# Fitting a helical minibinder to a Paenibacillus BC1872 family protein

A methionine stood out from one strand of the target, a BC1872 family protein from an unclassified Paenibacillus, and the first two helices of a 74-residue minibinder closed around it.

Target sequence: MTREQIIDKWETLDPRARDAWVALAVFKWRIMGDQIFPPEGEQLRSSKVQYEDGRFSIILPNYTTDIAAAWTVVDESAKWGGMQIGCYGKPDARYYEVYTYTDTHPYSYPIDITKETAPEAIGLAAIIAKLSTAK

Starting binder: MEKELVEKFLEVGKEVFGENYDEEKFLKDLEELKKDYSEKELQNLLDDLEEMKNMSKEDFEYFHKIVVKQVLGQ

Co-folded model of the target and the binder:
Amino acid sequence: MTREQIIDKWETLDPRARDAWVALAVFKWRIMGDQIFPPEGEQLRSSKVQYEDGRFSIILPNYTTDIAAAWTVVDESAKWGGMQIGCYGKPDARYYEVYTYTDTHPYSYPIDITKETAPEAIGLAAIIAKLSTAK
Amino acid sequence: MEKELVEKFLEVGKEVFGENYDEEKFLKDLEELKKDYSEKELQNLLDDLEEMKNMSKEDFEYFHKIVVKQVLGQ
Repeated sequence: MTREQIIDKWETLDPRARDAWVALAVFKWRIMGDQIFPPEGEQLRSSKVQYEDGRFSIILPNYTTDIAAAWTVVDESAKWGGMQIGCYGKPDARYYEVYTYTDTHPYSYPIDITKETAPEAIGLAAIIAKLSTAK
Repeated sequence: MEKELVEKFLEVGKEVFGENYDEEKFLKDLEELKKDYSEKELQNLLDDLEEMKNMSKEDFEYFHKIVVKQVLGQ
């Protein structure tokens, strides 16, 4: 996908679909049979919650709305050169800028994303880093 | 890749997805995963798929809907 295609798709997604896309692009979550899975083995067990009736669900972190979850994306970005995160503007009109690189060609294709919240900027920048082509 | 392992994937997949099972699509997804996965890693995936039998039905449908309609855009 091009950077523009990723941005256009991102704008059509609700927050939980954005979170799923971060999991797939950044954390190697998988799709099999149109269902999402945490990474195999140990991570499936650490990414689930068990209900009182003995059934379970998966824990999809709120990567794009929760700063603690978004920070795990920042930590993961160390594998492709890390992220610079700036908070700017006035207290009542803040914006956040995330600067990073593409995974395949670090330092060759800078990524610069600005959003009104840090988790959103981090999430989108990371998806572009992992999925964008050189265009 | 062992024929037996693929046959186990198909059997478990049919049980997990039930009425929504699409064997052709499931095989496509499996063939793509096989490109990057060892036989041990594929066995771990099969174990994960087996665990999905016990997933909350409401939550399974919720995540399936997000994946199909938004992430995949189908």

That methionine was M32. Binder helix 3 crossed the target's F37 and I58, while helix 4 ran past D34 toward R16 and A17. All structures and binding changes here were computed by a predictive model, not measured. Each design was made from the best one so far, the incumbent.

## Design 1

The mutations were F to L at position 9, E to M at position 51 and D to S at position 59. Binder F9 had touched target M32, E51 had formed a salt bridge with K48, and D59 had hydrogen-bonded to Y51 and S57. The model suggested far lower affinity, so the starting binder stayed. No reliable pose emerged, and the three changes could not be disentangled.

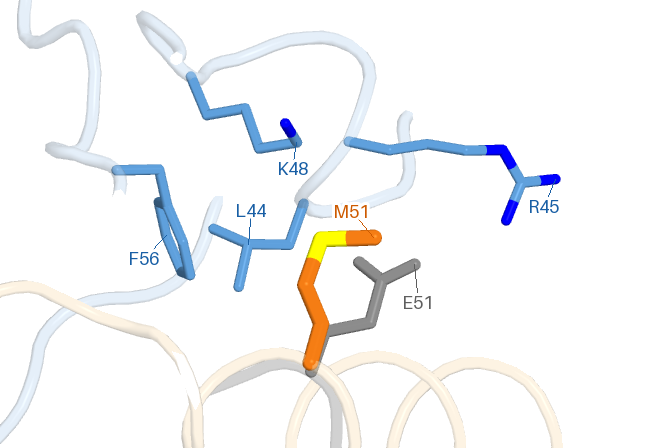
E to M at position 51, with the old side chain gray, the new one orange, and target L44, R45, K48 and F56 blue. Throughout, dashed lines are the polar contacts of just the one model drawn; the discussion ignores those that don't recur across predictions.

## Design 2

Next came N to Y at position 54, ending helix 3, where the asparagine had lain against target F56 and shared a backbone hydrogen bond with it. This improved predicted binding and became the incumbent. Tyrosine kept both interactions, and binder D59 settled against target Y51. An aromatic ring may simply have been a better neighbour for F56.

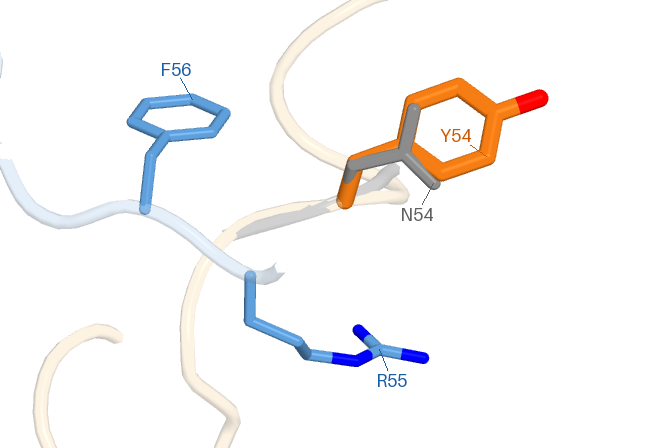
N to Y at position 54, beside target R55 and F56.

## Design 3

F to Y at position 17 was paired with H to K at position 64. The phenylalanine had rested on target G33 and Q35, the histidine on D34. Predicted engagement faded sharply, and both mutations were dropped. Without a dependable pose, there was no telling which was responsible.

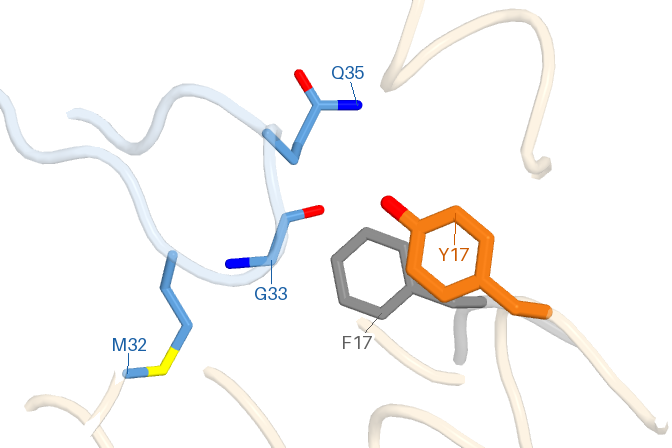
F to Y at position 17, superposed on the earlier pose, near target M32, G33 and Q35.

## Design 4

F to R at position 63 replaced a helix 4 ring lying against target I36 and L60. With arginine introduced, computed affinity fell steeply, and the incumbent stood. The binder could not be placed with confidence, plausibly because this greasy patch offered little to repay the cost of burying a charge.

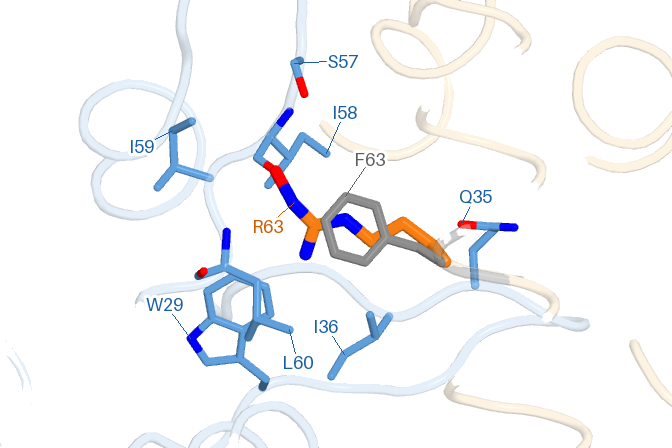
F to R at position 63, among target I36, I58 and L60.

## Design 5

This design combined L to I at position 33, where leucine had touched target R30 and M32, with H to R at position 64, against target D34. The predicted effect was an improvement, and both were carried forward. Isoleucine kept the M32 contact and arginine lay along D34. Binder L49 also reached M32, while K25 traded its salt bridge with D34 for a hydrogen bond to the G33 backbone. Closer enclosure of the methionine may have helped, though neither mutation was tested alone.

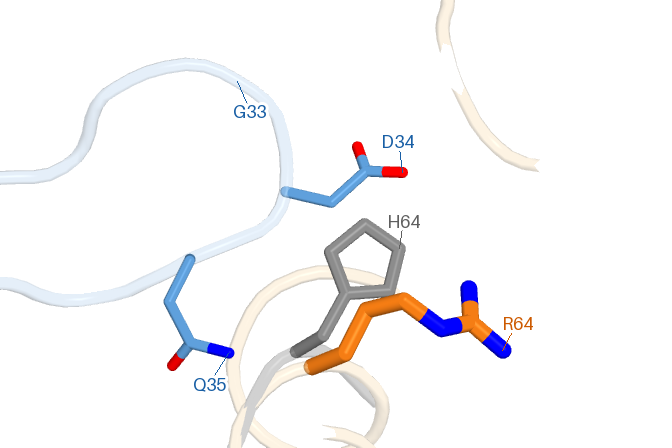
H to R at position 64, beside target G33, D34 and Q35.

## Design 6

V to E at position 67 changed a helix 4 residue nestled among target I31, D34 and I36. With glutamate installed, the binder was predicted to be far inferior and was set aside. No trustworthy pose remained. A carboxylate between two isoleucines and beside an aspartate probably suffered both desolvation and repulsion.

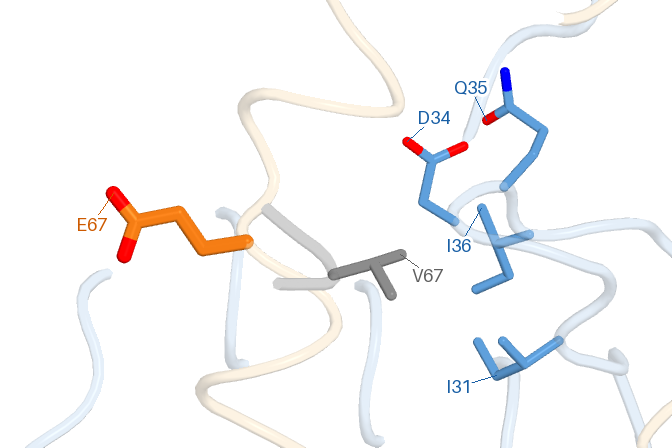
V to E at position 67, among target I31, D34, Q35 and I36.

## Design 7

Y to L at position 54 came with F to T at position 60. The rings had leaned on target F56 and Q35 respectively, each residue adding a hydrogen bond through its backbone. The model put affinity far below the incumbent's, and neither mutation was kept. Losing two broad aromatic surfaces was a possible cause, but there was no credible complex to inspect.

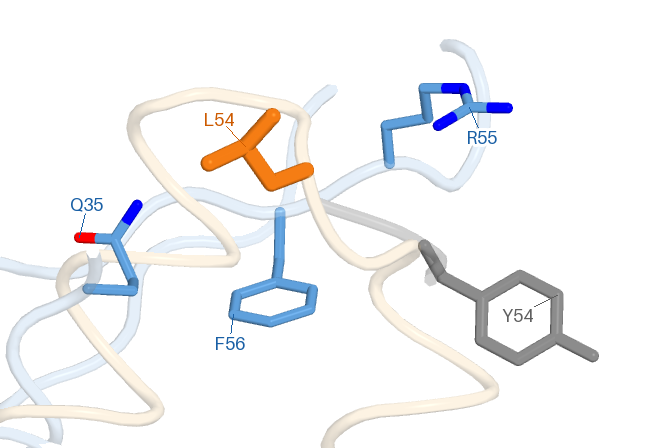
Y to L at position 54, superposed on the earlier pose, with target Q35, R55 and F56.

## Design 8

Helix 4 received K to E at position 57, F to Q at position 63 and V to T at position 67. The lysine had sat near target R55, the phenylalanine on I36, I58 and L60, and the valine on I31, D34 and I36. The set greatly worsened predicted binding and was discarded. Glutamate found no steady partner, glutamine exchanged the ring's packing for a hydrogen bond to the I58 backbone, and threonine retained I31 and I36. Polar groups seemed poor substitutes on this hydrophobic face.

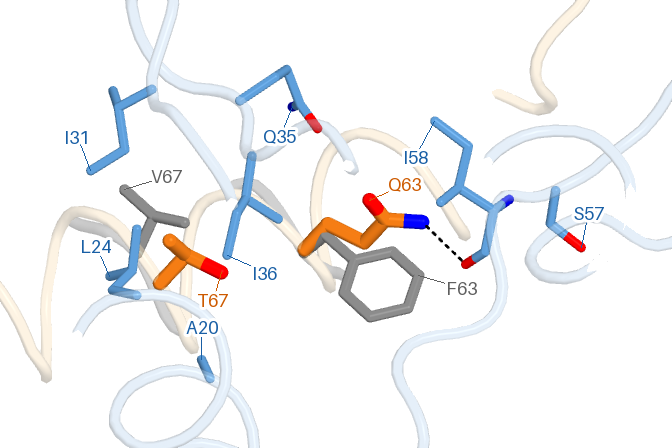
F to Q at position 63 and V to T at position 67, near target I31, I36 and I58.

## Design 9

M to F at position 52 altered a helix 3 residue touching target Q35 and F37. Modelled engagement remained about steady, so methionine stayed. The ring kept F37 and reached F56 and I58 but left Q35, and binder Y37 lost target R30. Gains and losses may have cancelled.

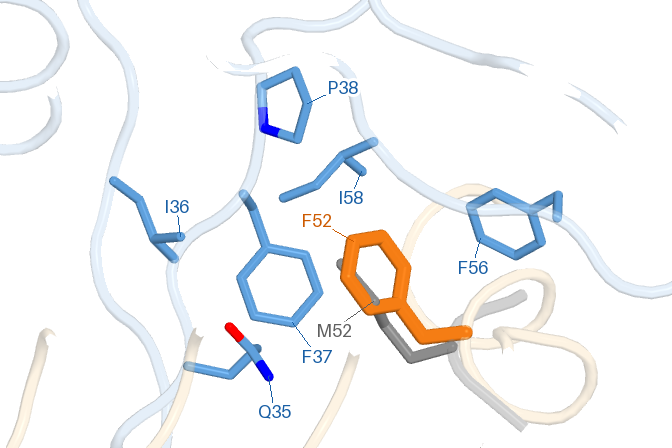
M to F at position 52, among target Q35, F37, F56 and I58.

## Design 10

The mutations were K to N at position 53 and S to N at position 56. The old residues' backbones had hydrogen-bonded to target R55 and F56 respectively, and the serine had also touched Y51. Computed affinity dropped heavily, leaving the incumbent in place. No convincing pose was found. The asparagines perhaps disturbed the turn that presented those backbone groups.

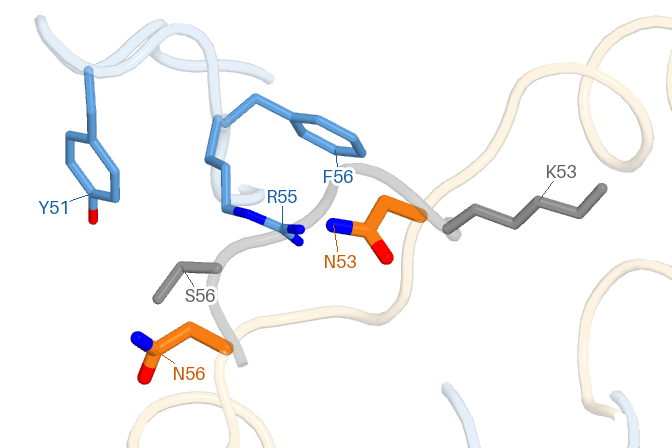
K to N at position 53 and S to N at position 56, superposed on the earlier pose, with target Y51, R55 and F56.

## Design 11

N to D at position 20 changed a loop residue that had grazed target D34, and Y to D at position 54 replaced the ring against target F56. The effect was a reduction in predicted binding, and neither was retained. Binder D20 had no lasting contact, while D54 still touched F56 and kept the backbone hydrogen bond. A small acid probably covered F56 less well than tyrosine, although position 20 could have contributed.

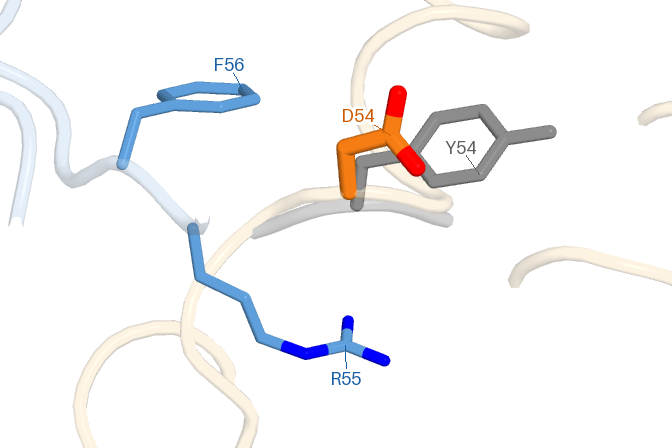
Y to D at position 54, beside target R55 and F56.

## Design 12

F to Y at position 17 returned, now with E to Q at position 41. The phenylalanine had contacted target D34 and Q35, and the glutamate had sat near target E40. The binder was predicted to be superior and became the incumbent. Tyrosine kept its neighbours and added a hydrogen bond to the M32 backbone, while glutamine replaced a like-charge encounter with a hydrogen bond to E40. Either could have explained the gain. The same tyrosine had appeared in design 3, a reminder that a combination's result need not apply to each member.

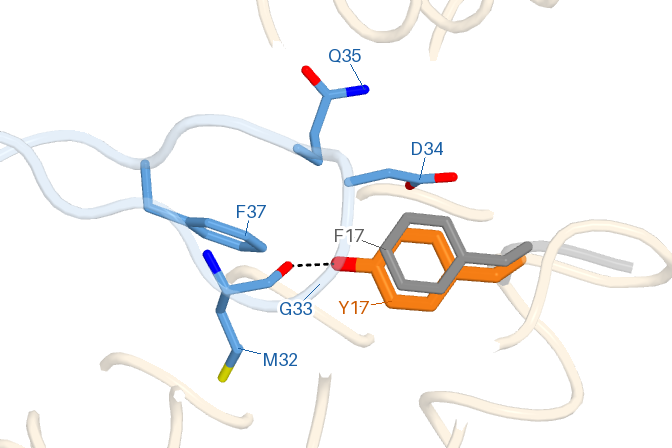
F to Y at position 17, near target M32, G33, D34 and Q35.

## Design 13

This design carried Y to F at position 21, F to W at position 63 and G to K at position 73. Only position 63 had made steady contact, with target I58 and L60. Predicted engagement intensified, and all three were adopted. Tryptophan kept both contacts and extended to target R16, whereas binder F21 stayed off the interface and K73 merely brushed target K9. The larger ring was the likeliest contributor, though it was not isolated.

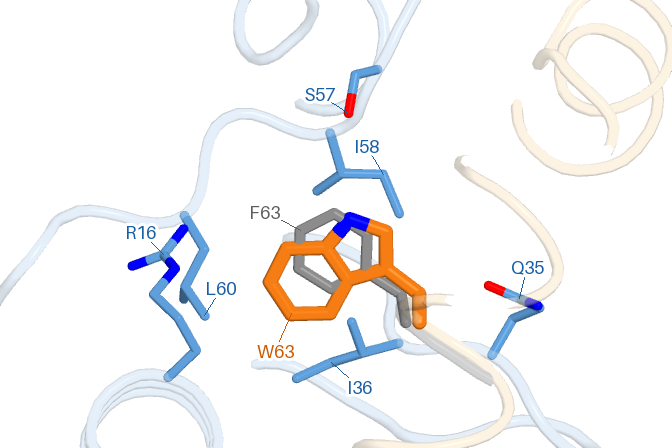
F to W at position 63, among target R16, I58 and L60.

## Design 14

M to I at position 55 joined W to F at position 63 and R to K at position 64. The methionine had covered target F56 and I58, the tryptophan R16, I58 and L60, and the arginine D34. Computed affinity fell a long way, and the incumbent remained. The pose shifted, with isoleucine and lysine making no stable contact and phenylalanine holding only I58. Several supports had apparently been weakened at once.

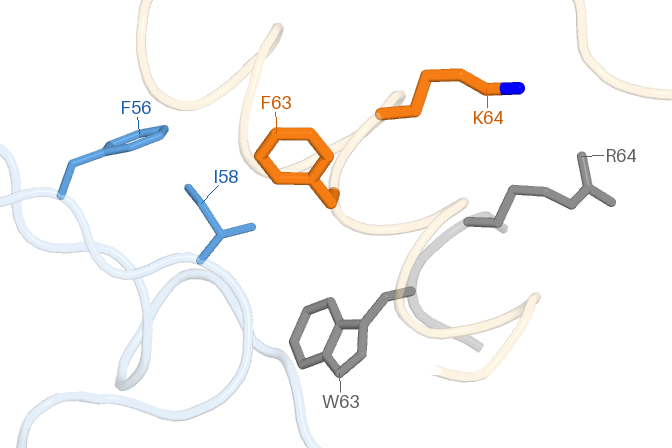
W to F at position 63 and R to K at position 64, with the old binder superposed on the new pose, near target F56 and I58.

## Design 15

The mutations were L to W at position 45, M to L at position 55 and I to E at position 66. The old side chains had touched, in order, target M32 and F37, F56 and I58, and R16 and A17. The predicted effect was a large reduction in binding, and none was kept. Tryptophan met R30 and M32 but left F37, leucine preserved the methionine's contacts, and glutamate only skimmed D14. Binder D29 also lost target I31 and M32. New salt bridges to target R30 and D34 seemingly could not make up for the lost packing.

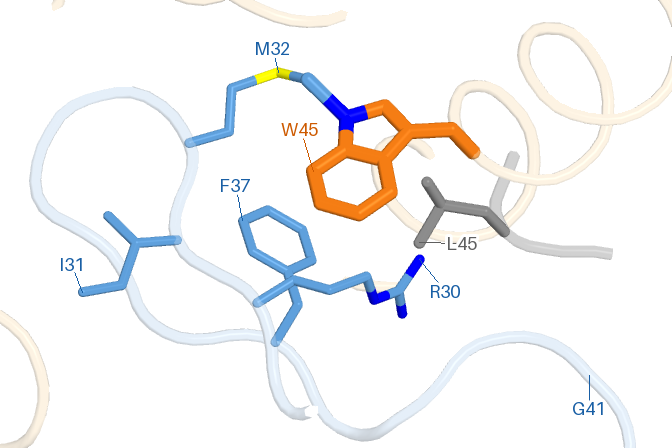
L to W at position 45, near target R30, M32 and F37.

## Design 16

D to T at position 47 came with R to I at position 64 and L to Y at position 72. The aspartate had formed a salt bridge with target R45, the arginine had lain on D34, and the leucine on I31. This binder was predicted to be much inferior and was not adopted. Lost charge complementarity or crowding at I31 might have been responsible, but the pose was too uncertain to say.

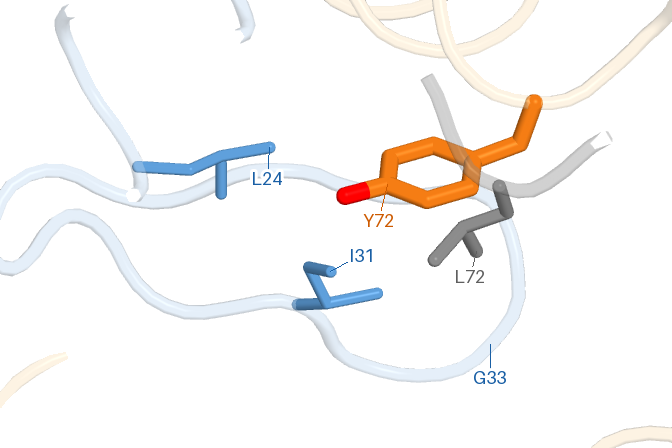
L to Y at position 72, near target L24, I31 and G33.

## What the target wants from a binder

Design 13 was the best overall, with a confidently modelled interface and far better predicted binding than the start. It carried Y17, F21, I33, Q41, Y54, W63, R64 and K73.

Final binder: MEKELVEKFLEVGKEVYGENFDEEKFLKDLEEIKKDYSEKQLQNLLDDLEEMKYMSKEDFEYWRKIVVKQVLKQ

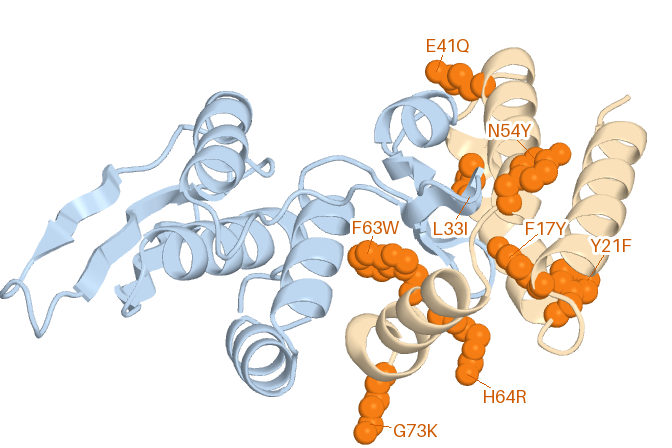
The whole final complex, with the target pale blue, the binder pale orange and side chains that differ from the start as orange spheres.

The predictions favored a hydrophobic collar around target M32, built from binder F9, F26, L30, I33, L45 and L49, with Y17, K25 and D29 hydrogen-bonding to the nearby target backbone. They favored a large aromatic at position 63 over target I58 and L60, a compact nonpolar residue at 67, and tyrosine at 54 against target F56. Position 52 accepted methionine or phenylalanine. Arginine at 64 beside target D34 and neutral glutamine at 41 beside E40 also belonged to the preferred set, although both arrived with other mutations.

The clearest things to avoid were arginine at 63 and glutamate at 67, each of which alone sharply lowered predicted binding. Less directly, the combinations argued against removing the rings at 54 and 60, altering the turn around 53 to 56, or trading hydrophobic packing for extra polar contacts.